Substitutions in a nanobody against a PadR family regulator

The site on this PadR family transcriptional regulator from Thermoprotei posed a problem of mixed chemistry. Its helices and loops placed greasy leucines and aromatic tyrosines among acidic and basic side chains, so a nanobody had to cover nonpolar surface without leaving buried polar groups unpartnered. All structures and effects on binding here were a model's predictions, plausible guesses rather than measurements.

Target sequence: MPKRRPRIKAVERFKKKLTIGNLWIYIIKILTLENPLKAYDVKKRLLDLYGIKPATVTVYAVLYKMCREGLIETVRVGGETLYRPTKRGVEALNEARKIIRNIENILE

Starting nanobody: QVQLVESGGGLVQVGGSLRLSCVVSGSSFSSRAVGWYRQAPGKRREMVADINFLGDTKYAGSVKGRFTISRDNAKKTSYLQMNNVKPEDTGVYYCRLGAPNAYWGQGTQVTVSS

A model of the two together, with the target as the first chain:
Amino acid sequence: MPKRRPRIKAVERFKKKLTIGNLWIYIIKILTLENPLKAYDVKKRLLDLYGIKPATVTVYAVLYKMCREGLIETVRVGGETLYRPTKRGVEALNEARKIIRNIENILE
Amino acid sequence: QVQLVESGGGLVQVGGSLRLSCVVSGSSFSSRAVGWYRQAPGKRREMVADINFLGDTKYAGSVKGRFTISRDNAKKTSYLQMNNVKPEDTGVYYCRLGAPNAYWGQGTQVTVSS
Repeated sequence: MPKRRPRIKAVERFKKKLTIGNLWIYIIKILTLENPLKAYDVKKRLLDLYGIKPATVTVYAVLYKMCREGLIETVRVGGETLYRPTKRGVEALNEARKIIRNIENILE
Repeated sequence: QVQLVESGGGLVQVGGSLRLSCVVSGSSFSSRAVGWYRQAPGKRREMVADINFLGDTKYAGSVKGRFTISRDNAKKTSYLQMNNVKPEDTGVYYCRLGAPNAYWGQGTQVTVSS
């Protein structure tokens, strides 16, 4: 059988923290491109665009927390709950981008 | 115009190896998921392997341990290394690039002969 490249645990942890541990970054980005969306559609976009495969319960928990933090807001359309980004959410995404750029510069 | 061009298909004997390539043009590549799918005659197209923007991979159970997906962001290219091929691996292999509406290549034929 083919030999697998050894995984570095610290790198695997880093990947998880950047994706599952910070889903809000990708969710706000998705919603700036296309809103409002149902929770199911947010989950589908995470997979289709980025190959991020969170559990369904995780997506709903993150959306709930993002709403409580004022990063996104709900919109009712035909009895369905949809989500769209807020001004505060877009600003948070911009701040995250600056932080990521600074980290990249440190790693040079 | 986004284009995905698969290559490397052909005739391979059972137990042999092939490497497929998918070259992407007209679109950003490094931030997108890339997948390989296959379709045998009379069957539905099925996922074979995918690789996300961080290099994390997932495989269909039927190919796990035999196939390896990789990507080279500088060349906007994904590779599918097929080892220890079996007759059930025969089919047309398609590359998929993640987008709101996914992009697909034209496909490349792989035929496993005994």

Residues were numbered sequentially along each chain, not by an antibody scheme. At the start, the nanobody's CDR2 lay against target K15, T19, Y26 and the stretch from Y50 to K53. CDR1 and CDR3 met target L49, and binder R96 formed a salt bridge with target D48. Each variant was made from, and compared with, the best design so far, called the parent sequence.

The first variant changed F to L at position 53 in CDR2, where the ring had rested against target T19, Y26, Y50 and I52. Predicted affinity fell. The variant could not be placed reliably on the target, but leucine may have been too small to cover the patch under the ring.

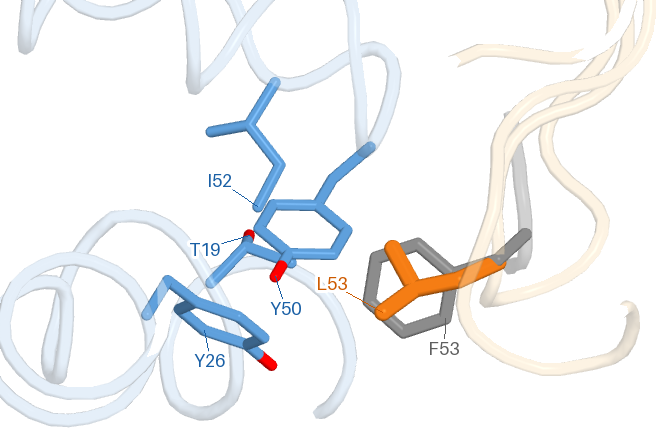
F to L at position 53, with the old side chain gray, the new one orange and target T19, Y26, Y50 and I52 blue. Dashes in these pictures mark polar contacts in a single prediction; a bond that most other predictions lack is treated as absent in the text.

K to N at position 58 replaced a CDR2 lysine that lay against target K53. Predicted affinity was about the same, and the parent sequence was kept. No dependable structure emerged, though the result suggested that the contact between the lysines contributed little.

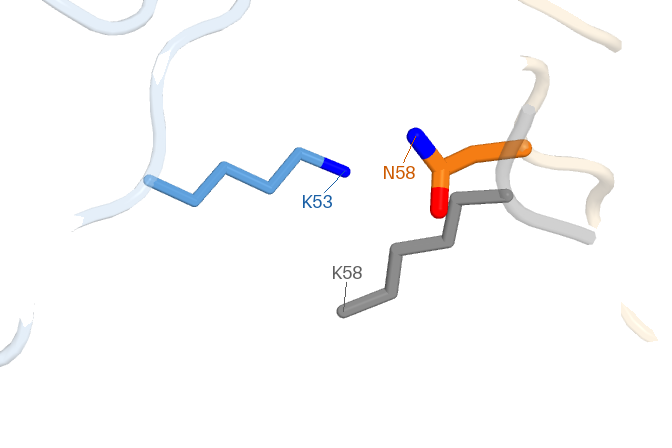
K to N at position 58, beside target K53.

S to T at position 28 altered a CDR1 residue with no lasting contact to the target. The variant came out about level in the prediction and was not carried forward. Threonine made no lasting contact either, which probably explained why the extra methyl group mattered little. Elsewhere, binder D56 gained packing against target K15.

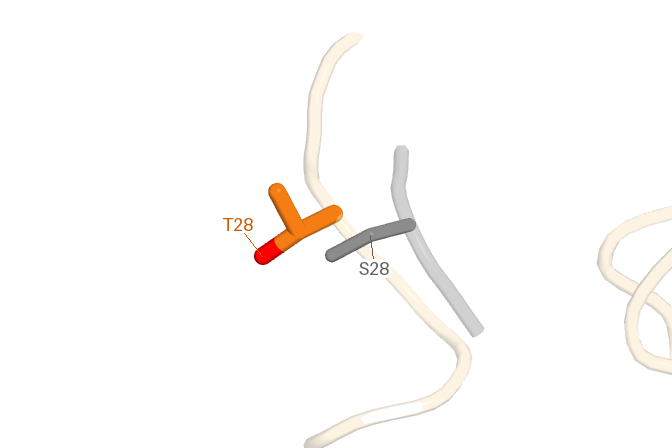
S to T at position 28, with no target residue near enough to show.

Another variant combined K to N at position 58 with G to A at position 98 in CDR3. The lysine had touched target K53, while the glycine only grazed target D48. Predicted affinity was lower, and the binding geometry was uncertain. Since N58 alone had been roughly neutral, suspicion fell on the alanine.

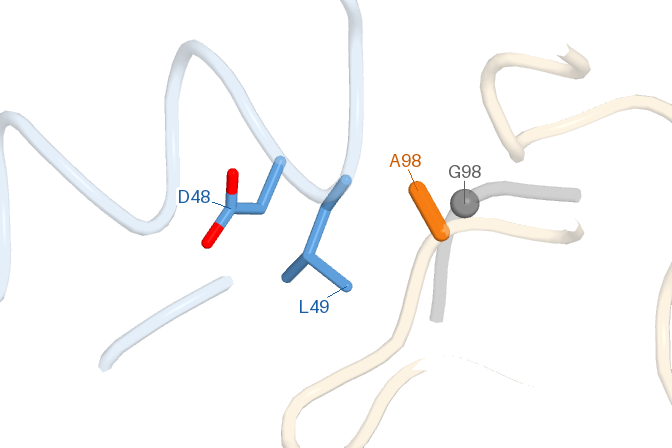
G to A at position 98, near target D48 and L49.

G to N at position 98 put a polar amide where the glycine had brushed target D48. This variant came out behind in the prediction, with no clear placement on the target. Glycine permits backbone angles that other residues resist, so the loop as it stood may have accommodated a side chain poorly.

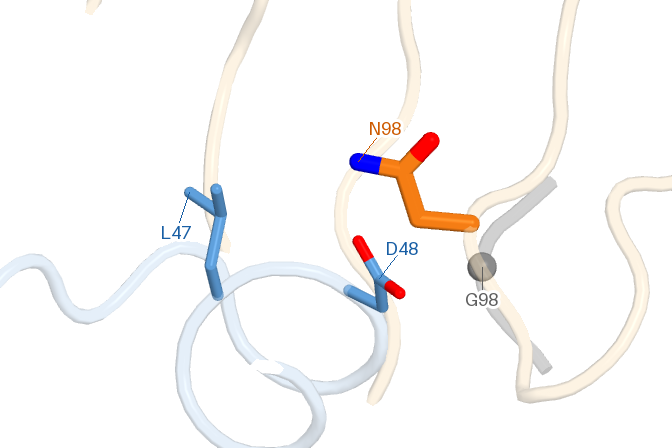
G to N at position 98, near target L47 and D48.

A to L at position 33 enlarged a CDR1 residue whose backbone was hydrogen bonded to the backbone of target L49. Predicted affinity rose sharply, and this variant became the parent sequence. The leucine kept that bond and settled against target D48, Y50 and G51, although binder F53 lost its contact with target T19. The branched side chain probably filled space that alanine had left open, and it may also have sheltered the hydrogen bond from water.

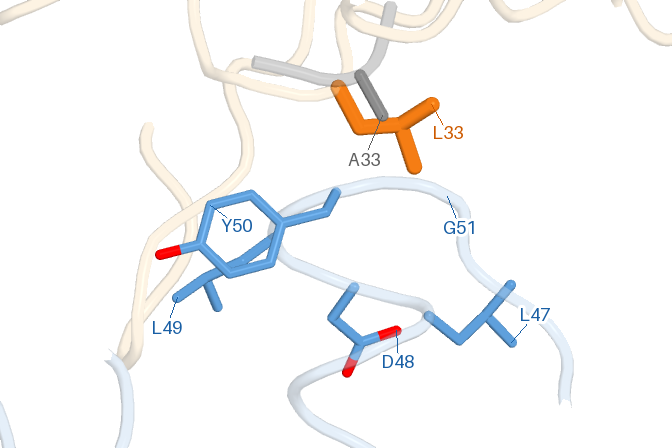
A to L at position 33, with target L47, D48, L49, Y50 and G51.

F to H at position 53 came together with L to Y at position 54. In the new parent sequence, F53 touched target Y26, Y50 and I52, and L54 leaned on target K15. Predicted affinity was far lower, and no trustworthy arrangement of the complex was found. A more polar ring may have suited the nonpolar patch poorly, or tyrosine may have crowded the lysine, but the effects could not be separated.

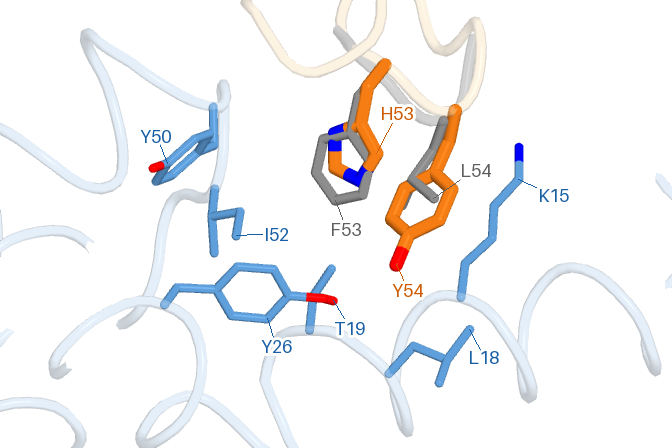
F to H at position 53 and L to Y at position 54, laid onto the earlier design's pose, with target K15, L18, T19, Y26, Y50 and I52.

F to Y at position 53 was paired with A to G at position 99. The phenylalanine had sat against target Y26, Y50 and I52, whereas the alanine scarcely reached target D48 and L49. The pair came out far behind in the prediction. Tyrosine kept the ring's contacts and added a hydrogen bond to target Y26, and G99 remained at the margin, so the contacts did not explain the loss. The cost of stripping water from a hydroxyl and a looser CDR3 were both possible causes.

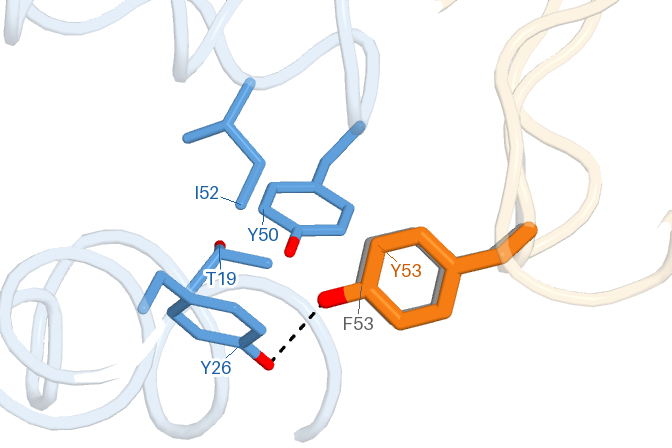
F to Y at position 53, with target T19, Y26, Y50 and I52.

The next variant carried L to M at position 33 and G to R at position 98. The leucine had contacted target D48, Y50 and G51 and shared a backbone hydrogen bond with target L49, while the glycine skimmed target D48 and L49. Predicted affinity fell steeply. The nanobody shifted, leaving M33 against only target G51 and taking binder F53 off target I52. R98 formed a salt bridge with target D48, and binder N52 gained a hydrogen bond to the backbone of target Y50. These polar gains apparently did not repay the lost contacts, though neither substitution could be blamed alone.

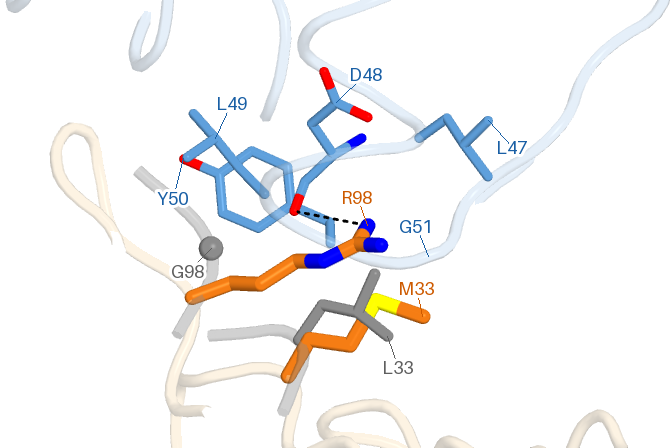
L to M at position 33 and G to R at position 98, with target L47 through G51.

L to F at position 33 was tried with F to Y at position 53. The old side chains had covered target D48, Y50 and G51, and target Y26, Y50 and I52, respectively. Predicted affinity was much lower, and the model gave no reliable placement. Both positions bordered target Y50, so enlarging them together may have overfilled that region.

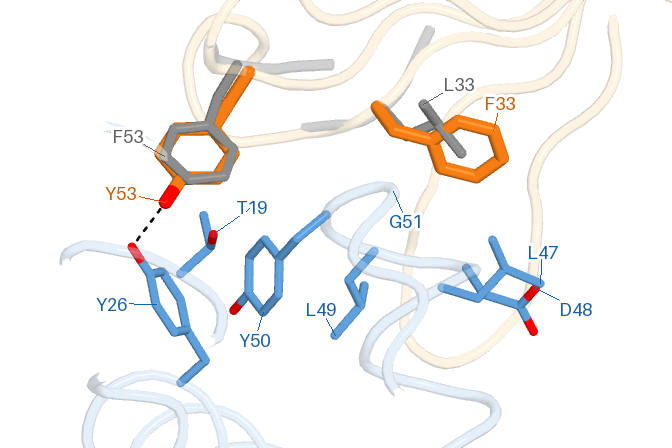
L to F at position 33 and F to Y at position 53, with target T19, Y26 and L47 through G51.

F to M at position 53 exchanged the ring lying on target Y26, Y50 and I52 for a flexible chain. The variant came out behind in the prediction. Methionine retained only the contact with target Y26. Taken with the earlier leucine result, this suggested that the patch favored the broad, flat shape of phenylalanine as well as its hydrophobicity.

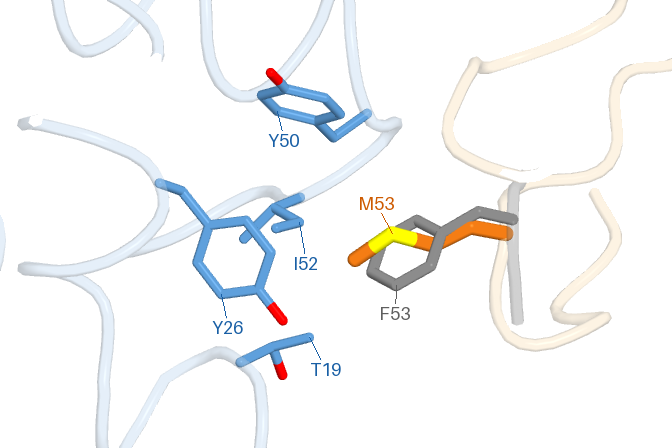
F to M at position 53, with target T19, Y26, Y50 and I52.

D to N at position 56 was combined with G to A at position 98. The CDR2 aspartate had formed a salt bridge with target K15 while lying near the like charge of target E12, and the glycine had lightly touched target D48 and L49. Predicted affinity fell by a wide margin. N56 hardly reached target K15, A98 rested on target L49, and binder N52 gained a hydrogen bond to the backbone of target Y50. Loss of the salt bridge was a plausible cause, although this pair alone could not establish it.

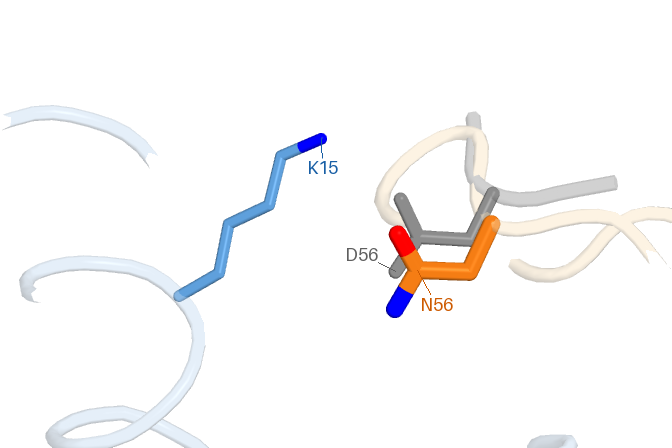
D to N at position 56, beside target K15.

G to A at position 98 was then made alone, at the same glancing contact with target D48 and L49. Predicted affinity was lower. The alanine met target L49, but binder F53 lost its packing against target Y50, so a local gain may have disturbed the fit elsewhere. The drop was smaller than in the preceding variant, implying that removing the charge at position 56 had carried its own cost.

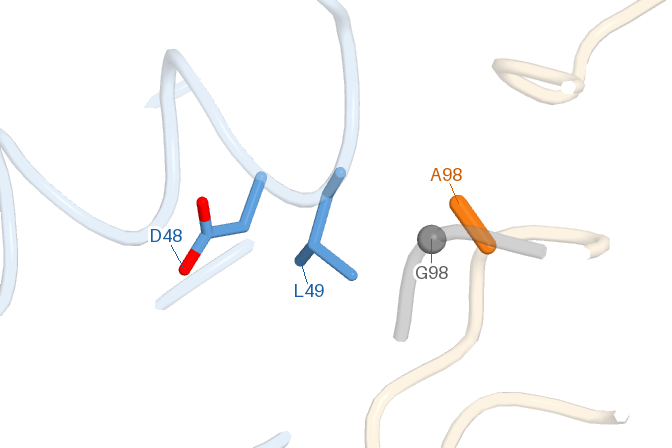
G to A at position 98, with target D48 and L49.

G to A at position 98 was also paired with P to L at position 100. The glycine had grazed target D48 and L49, and the proline had lain against target L49. Predicted affinity rose, and both substitutions joined the leucine at position 33 in the parent sequence. A98 now covered target L49, while L100 reached the target's own L33. Binder N52 gained a hydrogen bond to the backbone of target Y50, whereas binder L33 lost its contact with target D48 and its backbone bond to target L49. Because A98 alone had been unfavorable, the gain depended on the change at position 100. Replacing the rigid proline may have let the loop accommodate alanine and cover more nonpolar surface, but L100 was never tested without A98.

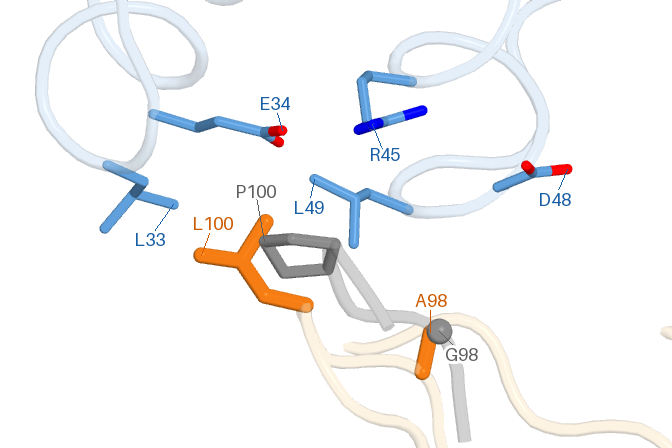
P to L at position 100 and G to A at position 98, with target L33, E34, R45, D48 and L49.

D to R at position 56 reversed a charge that now formed salt bridges with target R7 and K15, still close to target E12. The variant came out behind in the prediction. Arginine lost those bridges and made only faint contact with target K53. Attraction to the basic residues had probably been worth more than relief from the nearby glutamate.

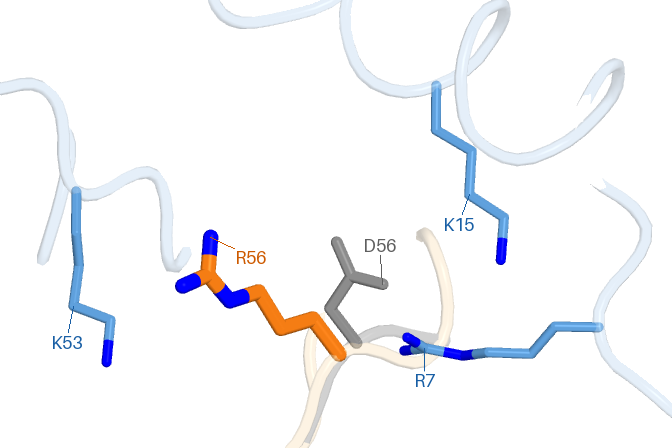
D to R at position 56, with target R7, K15 and K53.

L to Y at position 33 was made together with L to Q at position 100. These leucines had touched target G51 and target L33, respectively. Predicted affinity was far lower, and the new contacts could not be assigned with confidence. Tyrosine may have been too bulky, and glutamine too polar for a leucine partner, but their shares of the loss were unknown.

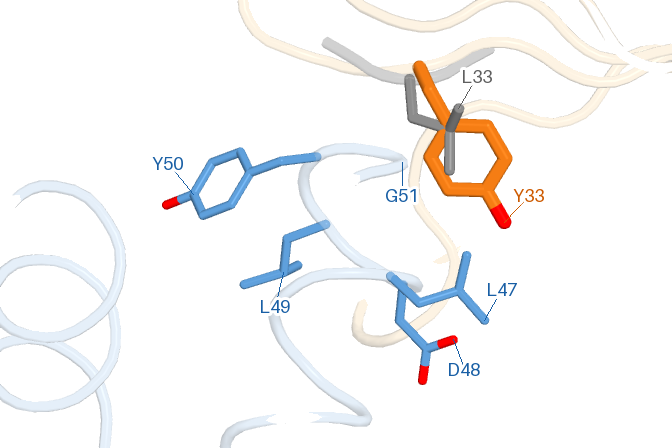
L to Y at position 33, with target L47 through G51.

The best design overall carried A to L at position 33, G to A at position 98 and P to L at position 100. Its predicted affinity was far higher than that of the starting nanobody, and its interface was modelled with confidence.

Final nanobody: QVQLVESGGGLVQVGGSLRLSCVVSGSSFSSRLVGWYRQAPGKRREMVADINFLGDTKYAGSVKGRFTISRDNAKKTSYLQMNNVKPEDTGVYYCRLAALNAYWGQGTQVTVSS

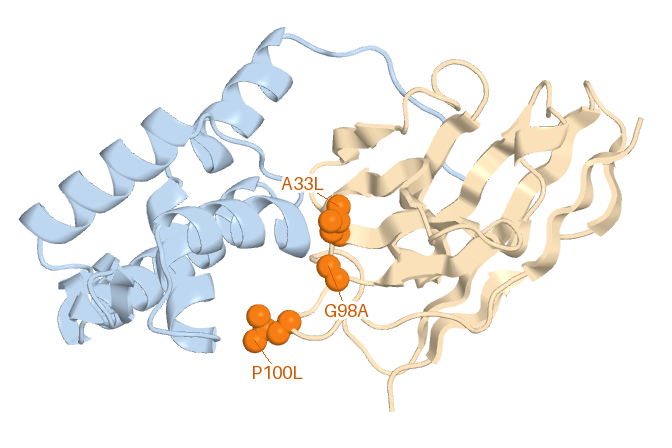
The final complex, with the target pale blue, the binder pale orange and the side chains that differ from the start as orange spheres.

Taken together, the predictions favored closely fitted nonpolar side chains supported by a few polar anchors. At binder position 33 they favored leucine against target G51, and at position 53 phenylalanine against target Y26. CDR3 did best with alanine at 98 and leucine at 100 as a pair, covering target L49 and L33. Position 56 favored an acidic side chain facing target R7 and K15. Binder N52 bonded to the backbone of target Y50 and G51, and binder L54 held target K15 through packing and a backbone hydrogen bond, though neither was varied alone.

The predictions argued against leucine or methionine at 53, removal or reversal of the charge at 56, and a side chain at 98 while proline remained at 100. Methionine or aromatic rings at 33, polar rings at 53 or 54, glycine at 99 and glutamine at 100 also looked unfavorable, but only on the evidence of paired substitutions. An added hydrogen bond or salt bridge was no assurance of higher predicted affinity.